# Design review: a nanobody against VapC9

A lysine on a helix of the VapC9 PIN-like domain-containing protein, from a Candidatus Woesearchaeota archaeon, offers a binder both a hydrocarbon stem to pack against and a charged tip to pair with. The binder reviewed here is a 122-residue nanobody.

Target sequence: MKRIILDTNTLLIPSQCRVDIFSELERVCLFPFEVFTISQAIKELGIILGSGKGKDHRAAALAIAMVKRSNIGIADSPPSLDADKALLAVGKEKDTIIATQDQELKRMLKKQGTPVITLRSKKYFILLNAPW

Starting nanobody: QVQLQESGGGLVQPGGSLRLSCSASGSIYGIVLTGWYRQALGKQRELVANIISGDDTEYIDSVKGRFTISRDNAKNMVYLQMNSLKPEDTAVYFCNAVKIELGPKVYLKDYWGQGTQVTVSS

Co-folded model of the target and the binder:
């Protein structure tokens, strides 16, 4: 069973790009998987909601609704680390795939051998760095 | 701690209307979703309607055009206006709130009311 860990920006994709990320995950992941995020991502969404403004506020609220409606789990992550460092740490665990658009995070995940899911052309997911 | 209390359920004939109310009290700051679920006998609890922060509302297809969710922030109340009721709307209706809980780990927590019975029969 693979674990797919979504970062904050990936949670925002459905509202920002009108992409059904679960349909894309099913298309790209030809293996059994479960979907998670980390508590730092929920915290970041909460900060955006607290600012109370505009498109970003609405996108964060819709992301939270998606987390609840789609039963996205919260994976254990070191609570003292910021989001990027937590994703790198969690990404070292067996059967873990990180979904992110962040170019620096993708570079670091590649360096440590962690598979990455990322959005291309604001339209579809691809799976990178998979050793299988 | 969030406490939710529903009211307004009852028995109505097909085509009738009911208005459900939900009051929220306690540590209500940090609530990010409020809404209504229902559970019919022998079925799983299902979403009926949500208010997402701002003006965004969400309804399941079977209630669109008949049910309206609304909020009064000054009173910490959420309402479900149910019109043109059908026998298939018979269920226990639950108020729900989702809160971001802060602590060593940040997570989303559901709060539920005790439920109110809605019965639609001739």

That lysine is K68, with each chain numbered sequentially rather than by an antibody scheme. At the start, binder L33, V98 and L108 lie against it and D110 pairs with its charge. All structures and outcomes are computed, not measured, with each effect resting on how a structure predictor scores the interface. Each variant is compared with its parent, the best design up to that point.

## 1. S53Y

Binder S53, in CDR2, only grazes target H57 and A61. With tyrosine here, predicted binding is weaker, and serine stays. The ring does rest against H57, but its bulk may be awkward so close to the helix.

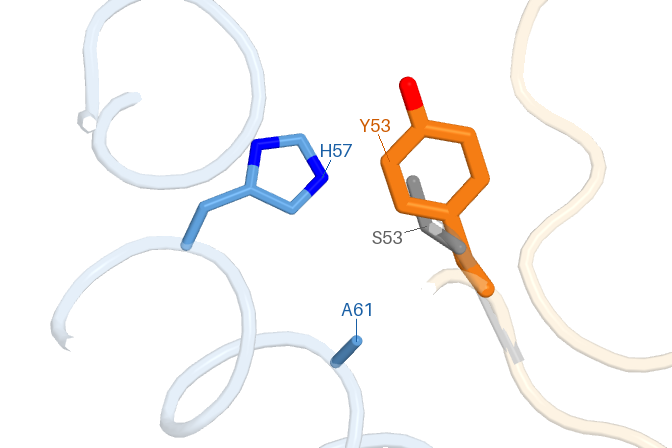
S53Y beside target H57 and A61, with the old side chain gray, the new one orange and target residues blue. Dashes in these pictures mark polar contacts in a single prediction; only those that persist from model to model count as bonds in the text.

## 2. D56L and L108S

In CDR2, D56 forms a salt bridge with target R58, while L108 in CDR3 nestles among target I42, I64, V67 and K68. The variant is far inferior by the score and is dropped. It has no reliably predicted binding position. Losing either the charge pair or the hydrophobic packing could be responsible.

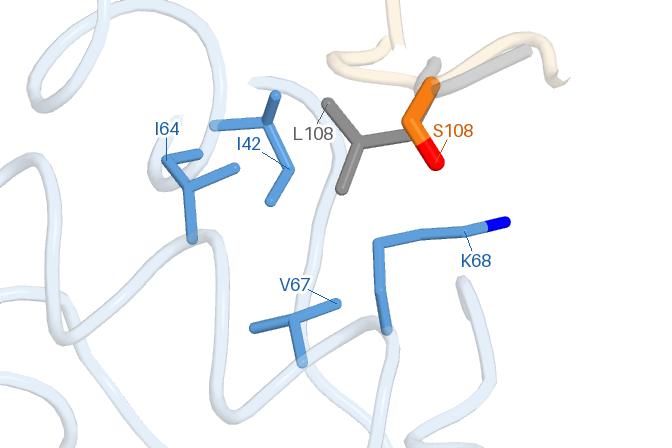
L108S, with the variant overlaid on the parent's pose, among target I42, I64, V67 and K68.

## 3. I52W and V106D

I52 in CDR2 lies against target A61 and A65, and V106 in CDR3 against target I42 and K43. Predicted affinity decreases sharply, so the parent stands. The modelled complex is uncertain. Tryptophan may crowd the alanines, and aspartate may be costly to bury beside I42, but their effects cannot be separated.

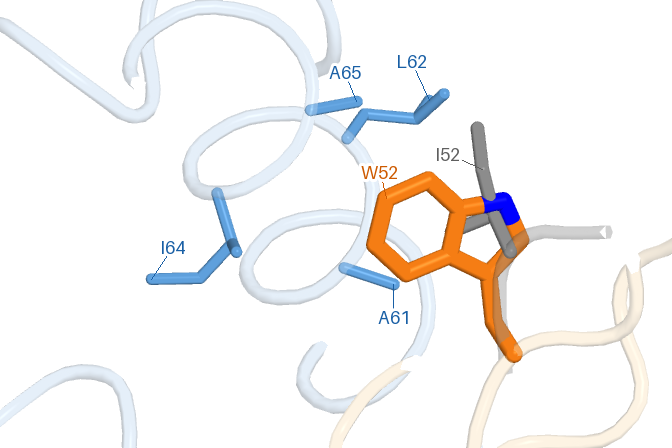
I52W with target A61, L62, I64 and A65.

## 4. P104F and K105I

In CDR3, P104 brushes target P79 and K105 makes a salt bridge to target D76. Predicted binding is essentially unchanged, and neither mutation is kept. F104 sits against P79, while I105 only skims target S39 and P79. New packing may offset the lost charge pair, or neither may matter much.

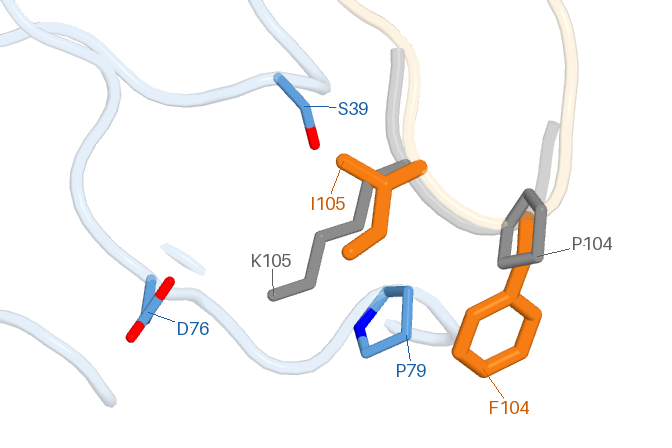
P104F and K105I near target S39, D76 and P79.

## 5. S53W

Tryptophan replaces the binder serine that lightly touches target H57 and A61. This variant is expected to be a weaker binder and is set aside. Its placement is too uncertain to assign contacts, but together with tyrosine it suggests that large rings fit poorly here.

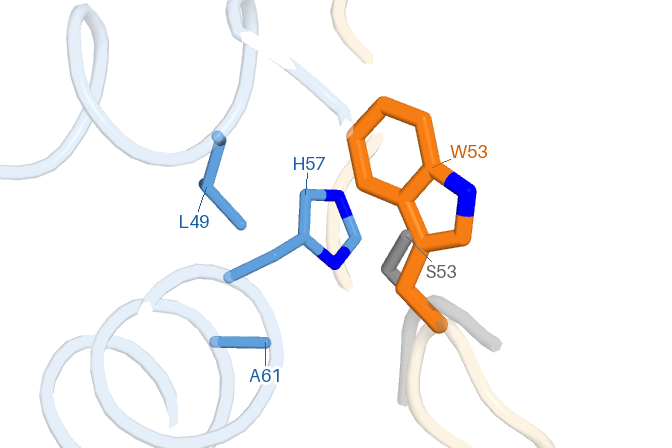
S53W with target L49, H57 and A61.

## 6. K105R

Binder K105, the partner of target D76, becomes arginine and keeps its positive charge. The variant is about level with the parent by the score, so lysine remains. R105 loses the salt bridge and merely grazes target S39 and P79. As in variant 4, that bridge appears dispensable.

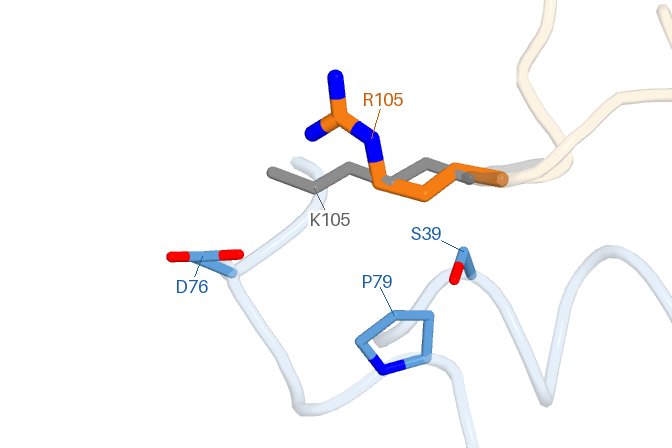
K105R near target S39, D76 and P79.

## 7. V32A and V106T

V32 in CDR1 contacts target L49 and I64, and V106 in CDR3 contacts target I42 and K43. Predicted affinity increases, and both mutations enter the parent. A32 retains only I64, while T106 keeps valine's partners. Threonine's hydroxyl may suit the polar surroundings of K43, or alanine may let CDR1 settle closer; neither mutation can be credited alone.

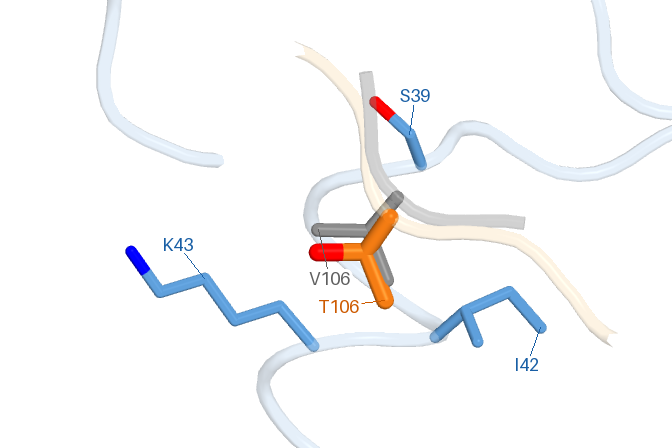
V106T beside target S39, I42 and K43.

## 8. D110G

D110 in CDR3 pairs with the charge of target K68. With glycine, predicted binding is much weaker, and aspartate is retained. No dependable complex emerges. The salt bridge probably matters, although glycine could also loosen the loop that carries binder L108.

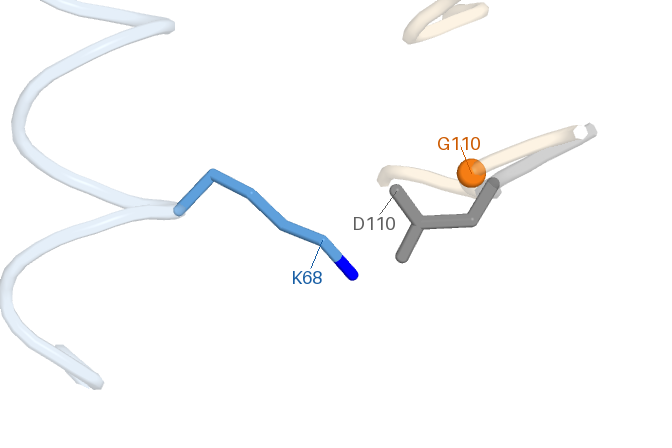
D110G next to target K68.

## 9. S53V and T106V

In the current parent, S53 hydrogen-bonds to target H57 and T106 rests on target I42 and K43. Changing both to valine gives a far inferior design by the score, which is discarded. V53 packs against target H57 and A61, and V106 adds target S39 to the existing contacts. Both hydroxyls are gone, suggesting that extra nonpolar contact cannot replace polarity at one or both positions.

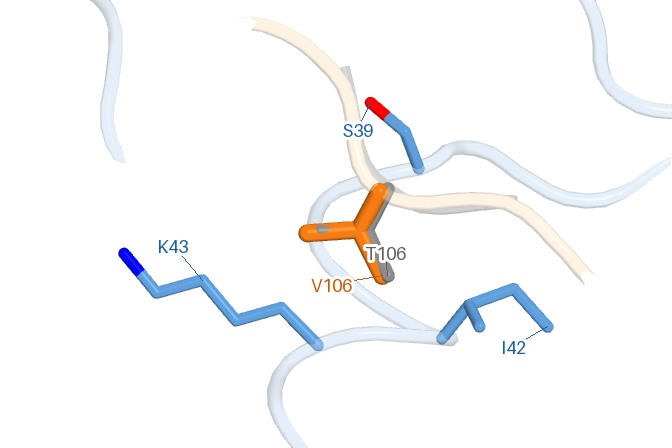
T106V beside target S39, I42 and K43.

## 10. I100S

I100 in CDR3 leans on target I64. Predicted affinity decreases steeply with serine, and the mutation is rejected. The nanobody can no longer be placed with confidence. A short polar side chain probably leaves this hydrophobic surface poorly covered.

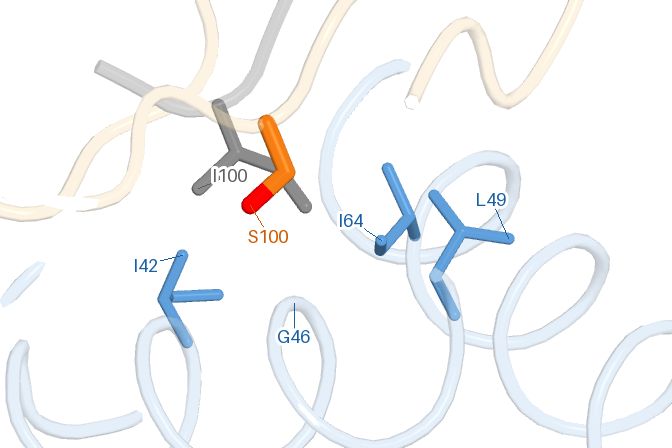
I100S among target I42, G46, L49 and I64.

## 11. I100W

The same binder isoleucine, against target I64, now becomes tryptophan. The result is expected to be a much weaker binder, so I100 stays. The binding geometry is again uncertain. Taken with serine, this suggests a space that needs a side chain both hydrophobic and moderate in size.

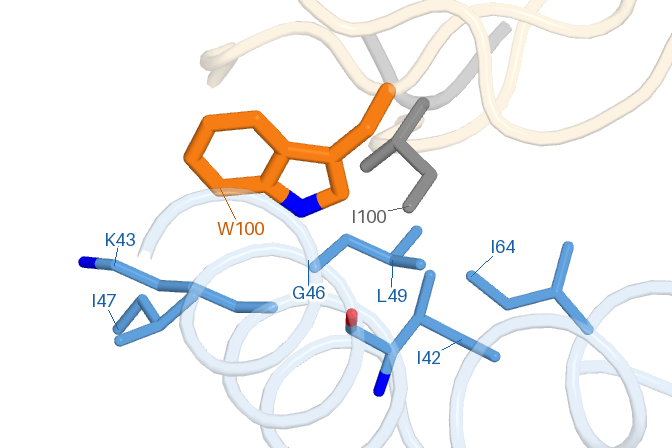
I100W among target I42, K43, G46, I47, L49 and I64.

## 12. I52L

Binder I52 touches target A61, L62 and A65 in this parent. Predicted binding is stronger with leucine, which is carried forward. L52 touches the same residues, so the contacts do not explain the gain. Moving the branch away from the backbone may ease its fit against the helix.

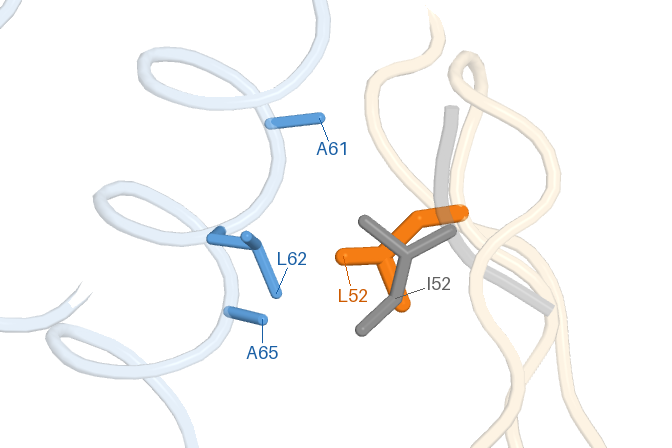
I52L against target A61, L62 and A65.

## 13. L108W

Binder L108 occupies the patch formed by target I42, I64, V67 and K68. Tryptophan makes the design markedly inferior by the score, and leucine remains. W108 trades I64 for target I74; meanwhile, binder Y107 gains contact with I42, and binder T106 loses target I42 and K43. The larger ring seems to displace the neighbouring stretch of CDR3.

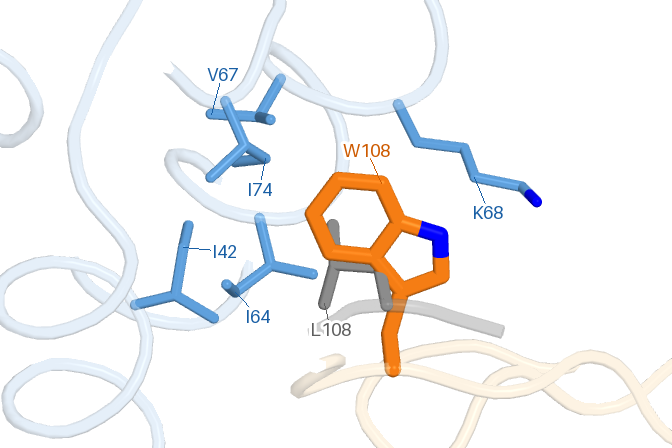
L108W among target I42, I64, V67, K68 and I74.

## 14. L33G and S53M

L33 in CDR1 covers target A65, while binder S53 both touches and hydrogen-bonds to target H57. Predicted affinity decreases greatly, and neither mutation survives. The predicted arrangement is unreliable. Glycine removes a hydrophobic side chain and methionine replaces a hydroxyl with bulk, so either could account for the loss.

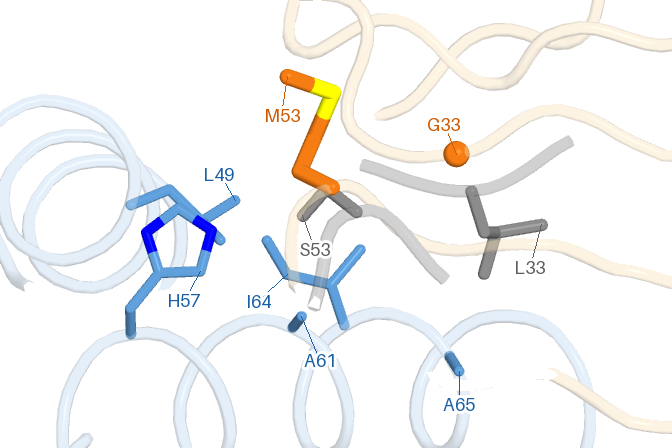
L33G and S53M with target L49, H57, A61, I64 and A65.

## 15. L102F

L102 in CDR3 has no consistent contact with the target. The phenylalanine variant is superior by the score and is kept. F102 lies against target K43 and G46. Because glycine has no side chain, the helix probably offers a flat spot there that suits an aromatic ring.

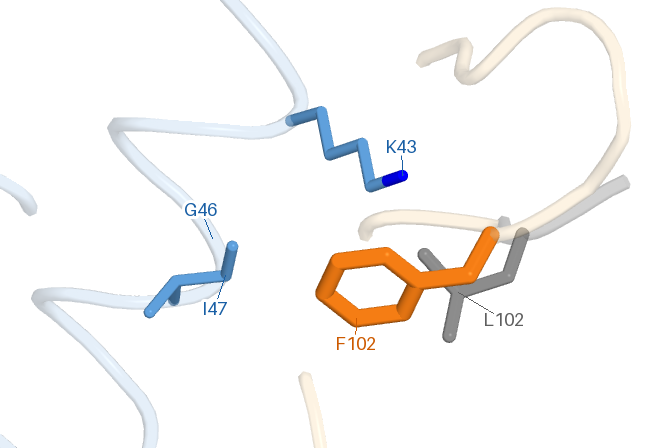
L102F beside target K43, G46 and I47.

## The resulting design

Variant 15 is the best overall, carrying V32A, I52L, L102F and V106T. Its predicted binding is much stronger than that of the starting nanobody, and its interface is modelled with confidence.

Final sequence: QVQLQESGGGLVQPGGSLRLSCSASGSIYGIALTGWYRQALGKQRELVANILSGDDTEYIDSVKGRFTISRDNAKNMVYLQMNSLKPEDTAVYFCNAVKIEFGPKTYLKDYWGQGTQVTVSS

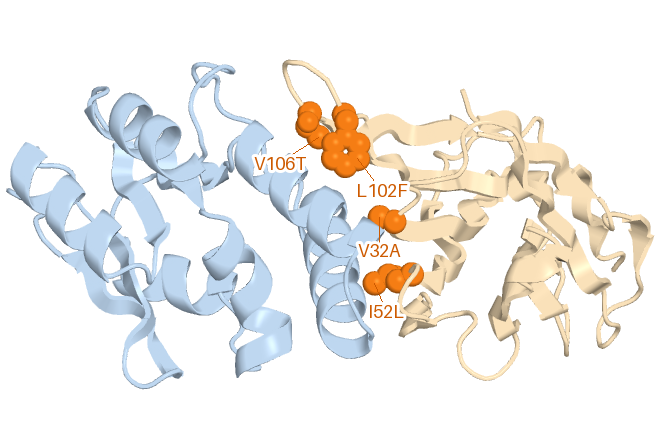
The whole final complex, with the target pale blue, the binder pale orange and side chains that differ from the start as orange spheres.

## What this target wants from a binder

The predictions favor medium-sized aliphatic side chains at the centre of the interface: binder I100 against target G46 and I64, L108 against target I42, I64, V67 and K68, and L52 against target A61, L62 and A65. They also favor phenylalanine at binder position 102 and, as a pair, small A32 with polar T106.

Among the polar contacts, they favor aspartate at binder position 110 facing target K68, and a small hydrogen-bonding residue at 53 facing target H57. Binder L33 and D56 are sensible to keep, though each is changed only alongside another mutation. The final salt bridge from binder E58 to target R69 is untested, while the one from binder K105 to target D76 appears optional.

The predictions argue against large rings at binder positions 53, 100 and 108, serine at 100 and glycine at 110. With less certainty, they also disfavor tryptophan at 52 and aspartate at 106.